# Substitutions in a nanobody against inosine-5-monophosphate dehydrogenase

The target is inosine-5-monophosphate dehydrogenase from Methylophilus, possibly a single domain of it.

Target sequence: MLISQIMTPEVIVASPNDTLRSAARTMLEHDLGILPICENDELIGMLSDRDITIRAVARGLSLDDTRISQLLGTEARYVFDDQTVEEAAHEMKQFQIRRLPVLDRENQLVGIISLADIVMTDETAATEALAGISQPA

Starting nanobody, numbered sequentially like the target: QVQLVESGGGLVQAGGSLRLSCAASGSLSGLLYMGWYRQAPGKQRELVAAIASNGIKLYADSVKGRFTISRDNAKNTVYLQMNSLKPGDTAVYYCNLMLTTPSRDWEYWGQGTQVTVSS

Predicted starting complex, target first:
Amino acid sequence: MLISQIMTPEVIVASPNDTLRSAARTMLEHDLGILPICENDELIGMLSDRDITIRAVARGLSLDDTRISQLLGTEARYVFDDQTVEEAAHEMKQFQIRRLPVLDRENQLVGIISLADIVMTDETAATEALAGISQPA
Amino acid sequence: QVQLVESGGGLVQAGGSLRLSCAASGSLSGLLYMGWYRQAPGKQRELVAAIASNGIKLYADSVKGRFTISRDNAKNTVYLQMNSLKPGDTAVYYCNLMLTTPSRDWEYWGQGTQVTVSS
């Protein structure tokens, strides 16, 4: 089963030049906890509401003057839409993540695949993904 | 807030059977799965079995054919029937569930119940 068959295909994204306030507003308006960040049609990172809280609010940064690029890490993890659901589950287990951006082979962001998508669809992949849940901190 | 209460653990001879129960209280809106993990001394916690909200049943390879998970939706209770028990099944068994929304997952765990399989 391919990732493209079960992923959420319409993805709301932000630009690295957007302010943190704009990002938080987008999260509020769309009930999102995470946003893919794209520049020149390429995925360059992911921003979470936790990132805003810990990396900006806790440091006293202005939400109106701070840009998303100032909070991004060095590398985003992703999968391709022509990979298998089992490959996505393996990434989730190995890296302890529950949501992955999905690219096509032209490196365009085409969706998000989640643990919930896998658990509801594929027994083998779900078993792999759930095997990674709740490791002691 | 969700609370999970396990029961049914104990001491059993190899080849024997046990049935674990886990009752969930509280709101289960957004339930993704209910299931069981286990942890033997010195080892990491590992998946045993889960049942998804749509009824799909999941089993670790080490227990396939021997364990059966089931759910009573009216009681919000999940059961694990464990047959053909082996000494390697000795562990603390934890009930677990996950609630999910588009943006977040929430996981809940029971206190654990000891299962000991004598050789």

All structures and effects on binding described here are computed predictions, not measurements.

## Trial 1: L32Y

The binder's L32, in CDR1, packs against A116, V119 and M120 on a target helix. How does tyrosine compare with the reference, the best design so far, which for now is the starting nanobody?

Prediction: L32Y is strongly disfavored by the calculation. No reliable pose emerges, so there are no new contacts to read. A large ring with a polar tip may be too much for this hydrophobic patch. Leucine stays.

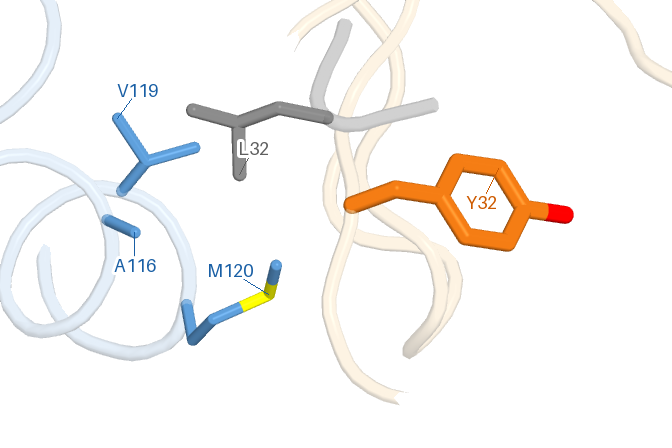
L32Y beside the target's A116, V119 and M120, with the old side chain gray, the new one orange and target residues blue. These views use one predicted model apiece and draw its polar contacts as dashes; the discussion ignores those that don't recur across predictions.

## Trial 2: M98F and E107M

In the binder's CDR3, M98 lies against the target's L115 and I133, while E107 forms a salt bridge with the target's R98. What happens with phenylalanine at 98 and methionine at 107?

Prediction: The calculation disfavors the pair, and neither is kept. F98 touches the target's R98 and L115, and M107 trades the salt bridge for contact with I133. The binder's R45 and W109 reach the target's P136, while its L47 leaves T127. The packing seems to shift unprofitably, but neither substitution can be singled out.

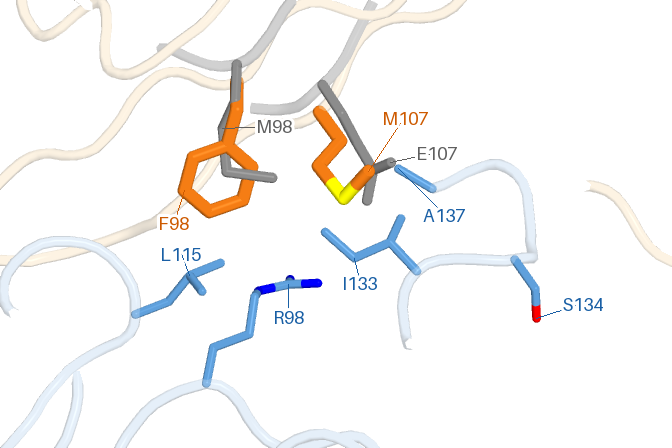
M98F and E107M with the target's R98, L115, I133, S134 and A137.

## Trial 3: L58F

The binder's L58, in CDR2, rests on the target's helical residues E123 and A126. What does phenylalanine do here?

Prediction: L58F is neither favored nor disfavored. The ring keeps the target's A126, gives up E123 and reaches V119 and L130. One set of contacts appears about as useful as the other, and the reference is unchanged.

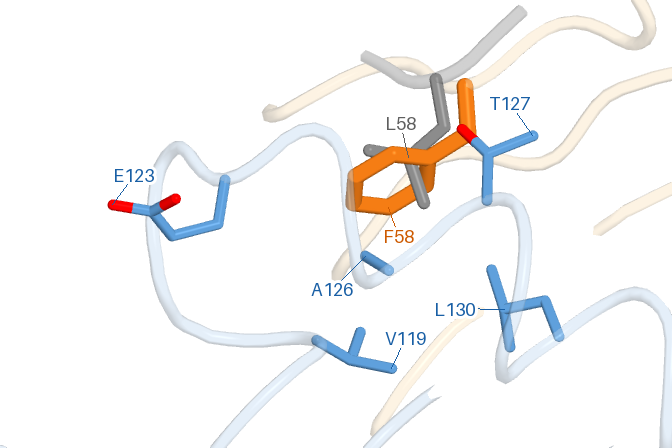
L58F with the target's V119, E123, A126, T127 and L130.

## Trial 4: I56E

I56, also in the binder's CDR2, only grazes the target's V119, M120 and T121. How does an acidic side chain fare?

Prediction: The substitution is disfavored and set aside. E56 finds no lasting contact, and the binder's D105 loses its salt bridge to the target's R98. Repulsion from the target's nearby E123 is one plausible cause.

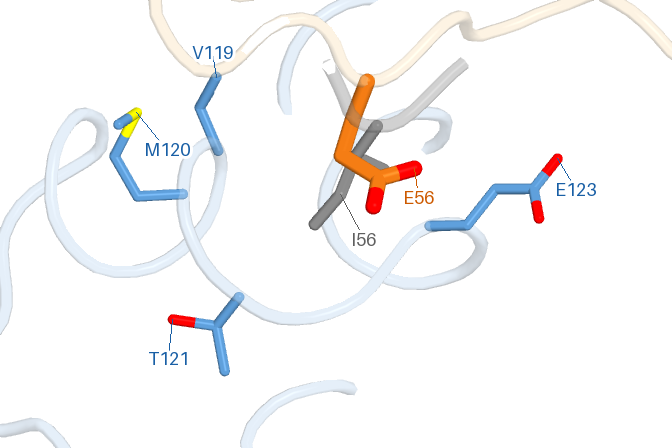
I56E with the target's V119, M120, T121 and E123.

## Trial 5: S103G

S103, in the binder's CDR3, sits against L32 in a loop of the target. What follows when glycine replaces it?

Prediction: The calculation favors S103G, which enters the reference. G103 makes a backbone-to-backbone hydrogen bond with the target's G33. With no side chain and a wider range of backbone angles, glycine probably lets the two loops come close enough to pair.

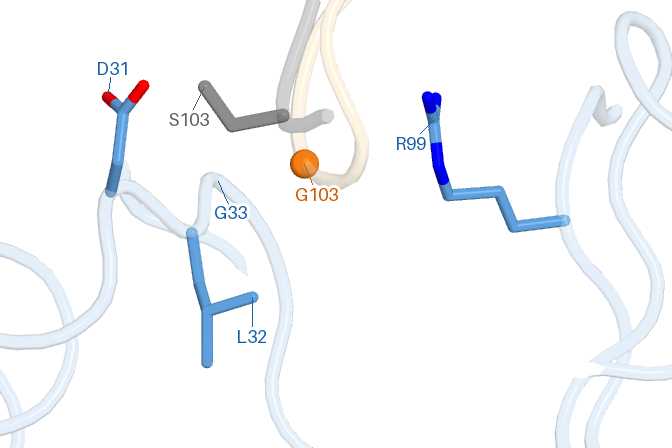
S103G with the target's D31, L32, G33 and R99.

## Trial 6: P102A

Next door, the binder's P102 hydrogen-bonds through its backbone to the target's R99. How does alanine compare?

Prediction: The calculation sees little difference, so proline remains. A102 makes the same hydrogen bond. That contact belongs to the main chain, and proline's ring is apparently not needed to position it.

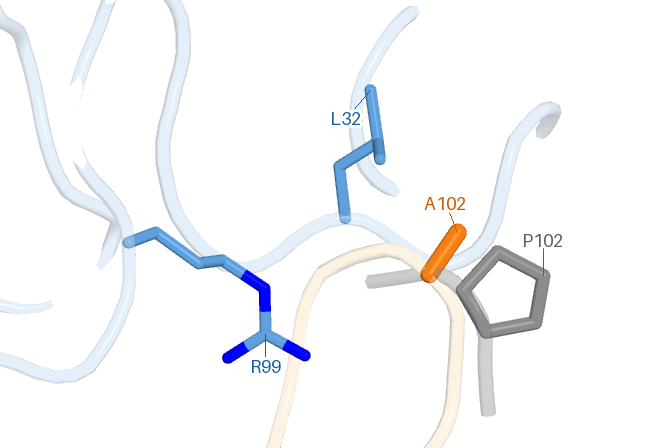
P102A with the target's L32 and R99.

## Trial 7: A52V and I56T

In the binder's CDR2, A52 brushes the target's V119 and M120, and I56 lies against E123 in the current reference. What comes of valine at 52 together with threonine at 56?

Prediction: Together they are favored, and both are carried forward. V52 packs against the target's V119, and T56 retains the contact with E123. Valine may fill a small hydrophobic gap, while neutral, polar threonine may suit an acidic neighbor. How the gain divides between them is unknown.

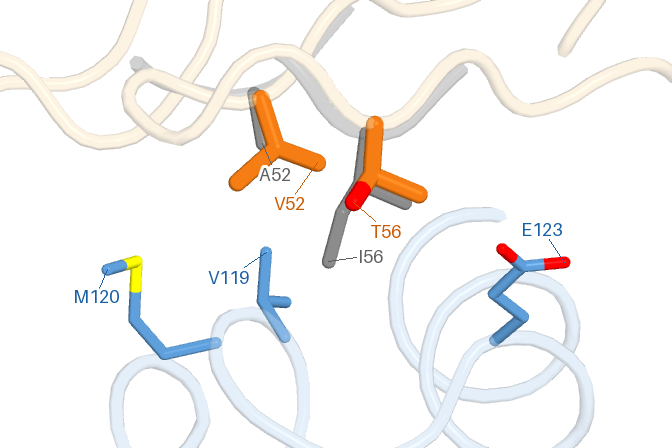
A52V and I56T with the target's V119, M120 and E123.

## Trial 8: L32M

The binder's L32 still covers the target's A116, V119 and M120. How does the unbranched chain of methionine do in its place?

Prediction: L32M is disfavored by the calculation and dropped. M32 touches the target's L115, A116 and V119 but no longer M120. The binder's N54 also loses M120, and its R104 loses the target's L32. Hydrophobicity alone seems insufficient, and leucine's compact, branched shape probably matters.

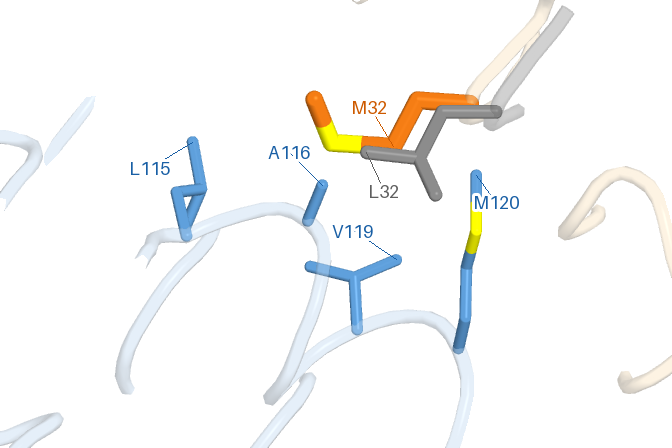
L32M with the target's L115, A116, V119 and M120.

## Trial 9: T100Y

T100, in the binder's CDR3, touches the target's A116. What is the effect of tyrosine there?

Prediction: The design comes out about level with the reference, which keeps threonine. Y100 still touches A116. The binder's D105 gains a salt bridge to the target's R98 and its W109 gains contact with P136, but its P102 loses the hydrogen bond to R99. These changes may roughly cancel.

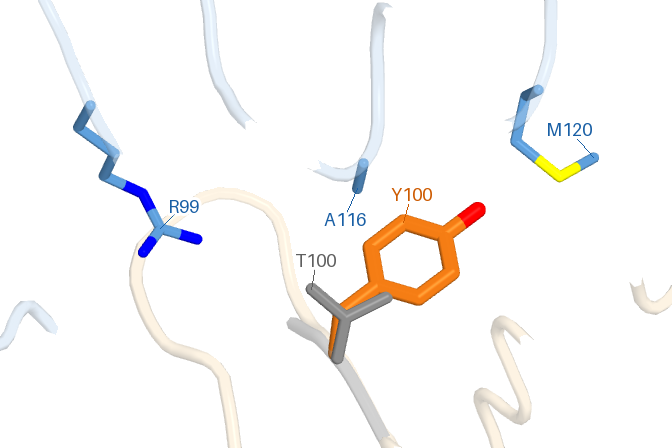
T100Y with the target's R99, A116 and M120.

## Trial 10: P102W

The binder's P102 offers its backbone to the target's R99. What happens when it becomes tryptophan?

Prediction: The calculation disfavors tryptophan, so proline is retained. W102 lacks the hydrogen bond and only skims the target's D31 and G33. The binder's T100 leaves A116, although its D105 gains packing on the target's R98. Since alanine is tolerated, the likely problem is bulk that displaces the loop.

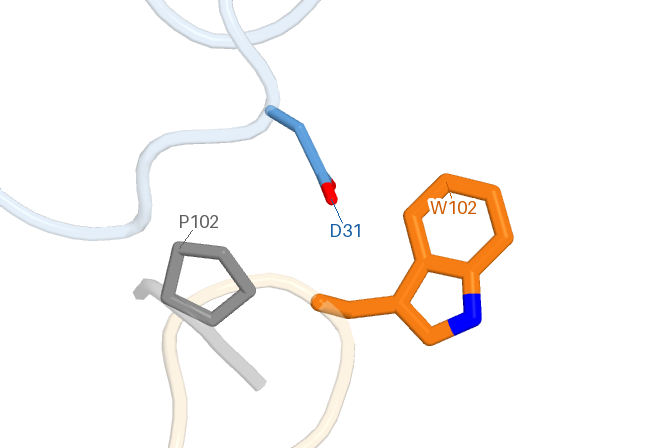
P102W near the target's D31, with the old binder laid onto the new pose.

## Trial 11: Y33G

The binder's Y33, in CDR1, lies across the target's L130 and I133. How does the design respond to glycine?

Prediction: Y33G is heavily disfavored and discarded. The binder's G33 holds no steady contact, its P102 loses the hydrogen bond to the target's R99, and its R104 loses the target's L32. Removing the ring probably uncovers a hydrophobic patch and may also loosen CDR3.

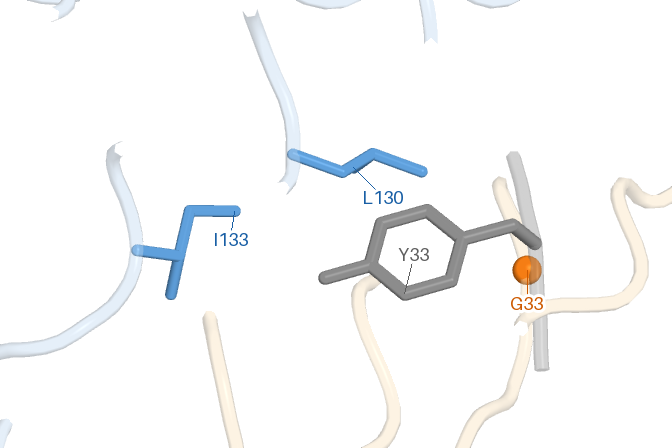
Y33G with the target's L130 and I133.

## Trial 12: E107L

The binder's E107 pairs its negative charge with the target's R98. What does leucine do at this position?

Prediction: E107L is favored by the calculation and joins the reference. The salt bridge goes, and L107 settles against the target's I133 and A137. The binder's M98 and D105 gain packing on the target's R98, and its R45 reaches P136. Nonpolar contact with the target's tail seems worth more than this charge pair, perhaps because D105 already supplies an acid for that arginine.

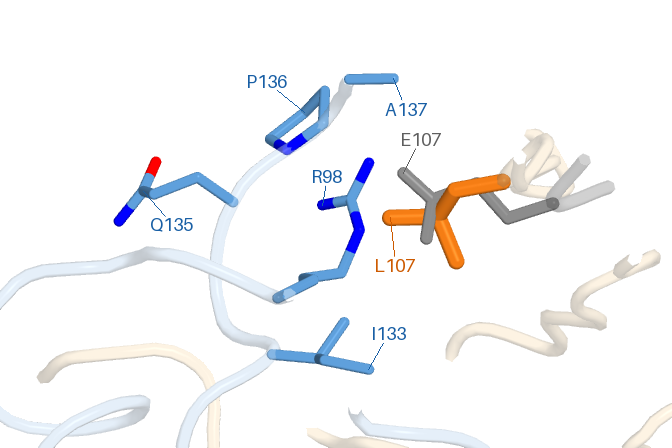
E107L with the target's R98, I133, Q135, P136 and A137.

## Trial 13: L32F and G103R

The binder's L32 sits on the target's A116, V119 and M120, and its G103 pairs backbones with the target's G33. How do phenylalanine at 32 and arginine at 103 fare together?

Prediction: The calculation strongly disfavors the combination, and neither is adopted. F32 touches the same residues as leucine. R103 loses the backbone pairing, instead hydrogen-bonding to the backbone of the target's H30 and touching its L32. The binder's M98, T100 and T101 lose their respective contacts with the target's R98, A116 and R99. Added bulk at either site could be disturbing CDR3, and this trial cannot tell them apart.

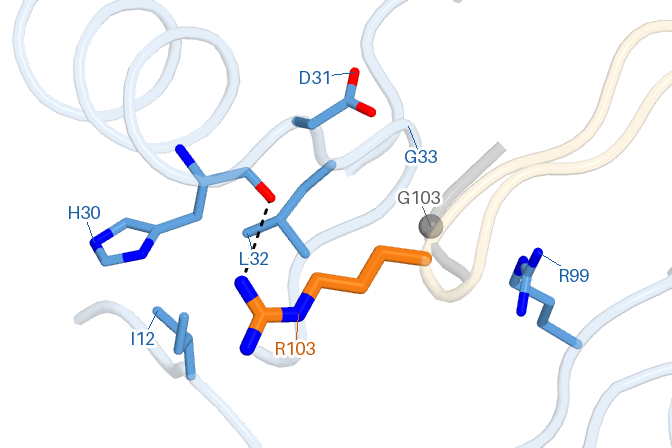
G103R with the target's I12, H30, D31, L32, G33 and R99.

## Trial 14: Y33R

The ring of the binder's Y33 contacts the target's L130 and I133. How does long, positively charged arginine compare?

Prediction: Arginine is disfavored by a wide margin, so tyrosine stays. R33 keeps L130 but misses I133, and the binder's M98 loses the target's R98. A flexible, charged chain is probably a poor replacement for a broad ring against two hydrophobic residues.

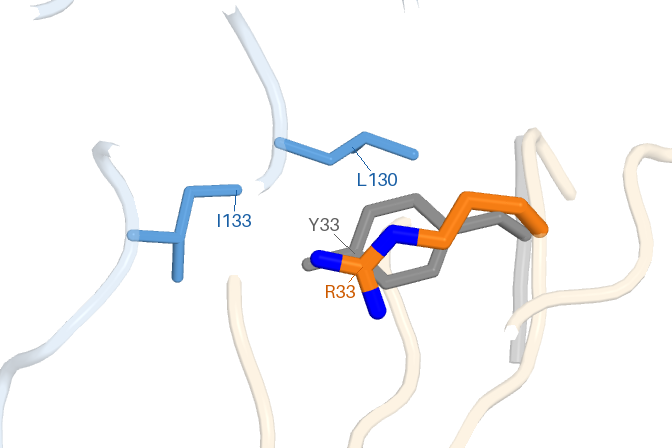
Y33R with the target's L130 and I133.

## Trial 15: D105G

D105, in the binder's CDR3, packs against the target's R98 and forms salt bridges with both R98 and R99. What is the result with glycine?

Prediction: D105G is disfavored and not kept. G105 makes only glancing contact with R99. The loss of both salt bridges is the simplest explanation, though extra loop flexibility could contribute.

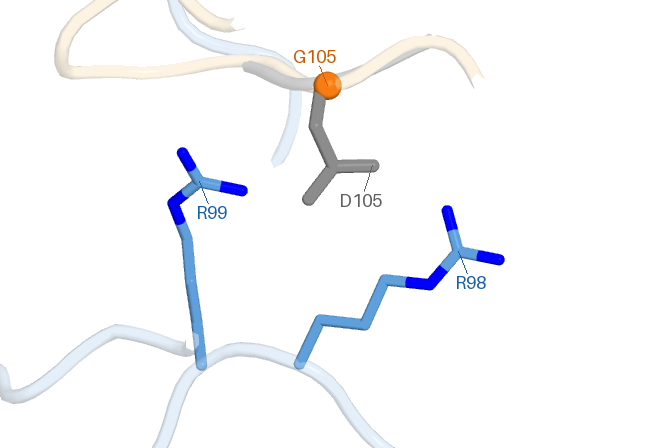
D105G with the target's R98 and R99.

## Trial 16: D105Y

The binder's D105 again starts out paired with the target's R98 and R99. What does tyrosine make of the site?

Prediction: The calculation disfavors it, leaving aspartate in place. Y105 packs against the target's R98, L115 and A116 and hydrogen-bonds to the backbone of A116, but both salt bridges vanish. The binder's Y33, R45 and M98 also lose the target's I133, P136 and R98, respectively. Taken with the glycine result, this suggests that the negative charge is what counts.

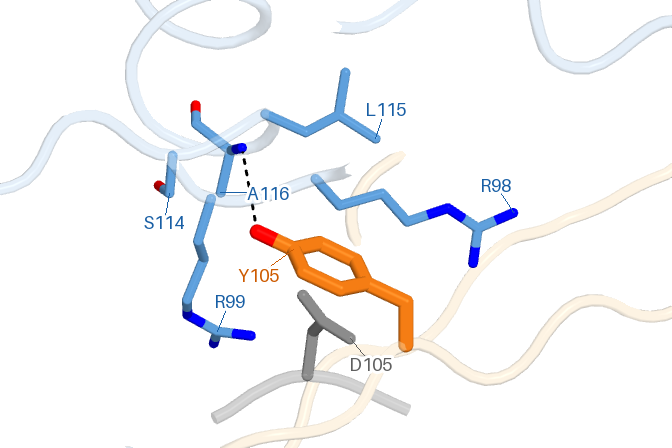
D105Y with the target's R98, R99, S114, L115 and A116.

## Trial 17: Y33F

The binder's Y33 meets the target's L130 and I133 with a ring that carries a hydroxyl. How does phenylalanine, which lacks that group, compare?

Prediction: Neither residue is clearly favored, and the reference keeps tyrosine. F33 preserves both contacts. Set beside glycine and arginine, this suggests that the ring does the work and the hydroxyl adds little.

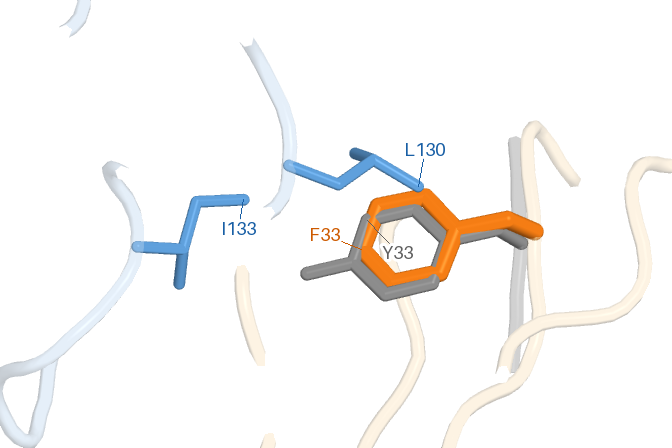
Y33F with the target's L130 and I133.

## Trial 18: L107I

The binder's L107 lies against the target's I133 and A137. What changes with its isomer, isoleucine?

Prediction: The calculation rates the two about equally, so leucine remains. I107 touches the target's R98 and I133. The binder's Y37 and R45 gain contacts with S134, while R45 leaves P136. The binder's M98 moves from the target's R98 to I133, which Y33 releases. The region appears to repack around either branched side chain with little net effect.

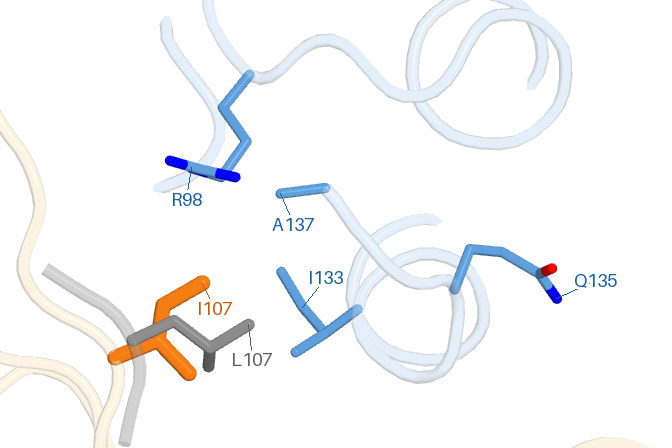
L107I with the target's R98, I133, Q135 and A137.

## The final design

The best design carries A52V, I56T, S103G and E107L. The calculation strongly favors it over the starting nanobody, and its interface is predicted with confidence.

Final sequence: QVQLVESGGGLVQAGGSLRLSCAASGSLSGLLYMGWYRQAPGKQRELVAAIVSNGTKLYADSVKGRFTISRDNAKNTVYLQMNSLKPGDTAVYYCNLMLTTPGRDWLYWGQGTQVTVSS

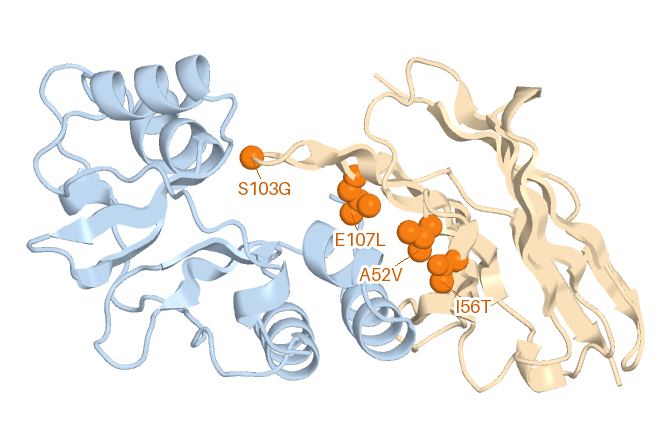
The whole final complex, with the target pale blue, the binder pale orange and the side chains that differ from the start as orange spheres.

## What this target wants from a binder

On the target's helices, the predictions favor well-fitted hydrophobic side chains. Leucine is preferred at binder position 32, against A116, V119 and M120. Position 33 calls for an aromatic ring, tyrosine or phenylalanine, over L130 and I133. Valine at 52 and threonine at 56 are favored as a pair, while position 58 accepts leucine or phenylalanine.

Around the target's R98 and R99, the predictions favor aspartate at binder position 105 and a compact CDR3 loop. That means proline or alanine at 102, and glycine at 103 to pair with the target's G33. The binder's R104, never varied, adds a modelled salt bridge to the target's D49.

At the target's tail, from I133 to A137, the predictions favor leucine or isoleucine at binder position 107, even at the cost of a salt bridge. The binder's framework residues Y37, R45 and W109 also contact this stretch.

The substitutions to avoid, according to the predictions, are tyrosine or methionine at binder position 32, glycine or arginine at 33, glutamate at 56, tryptophan at 102, and glycine or tyrosine at 105. M98F with E107M, and L32F with G103R, are disfavored as pairs.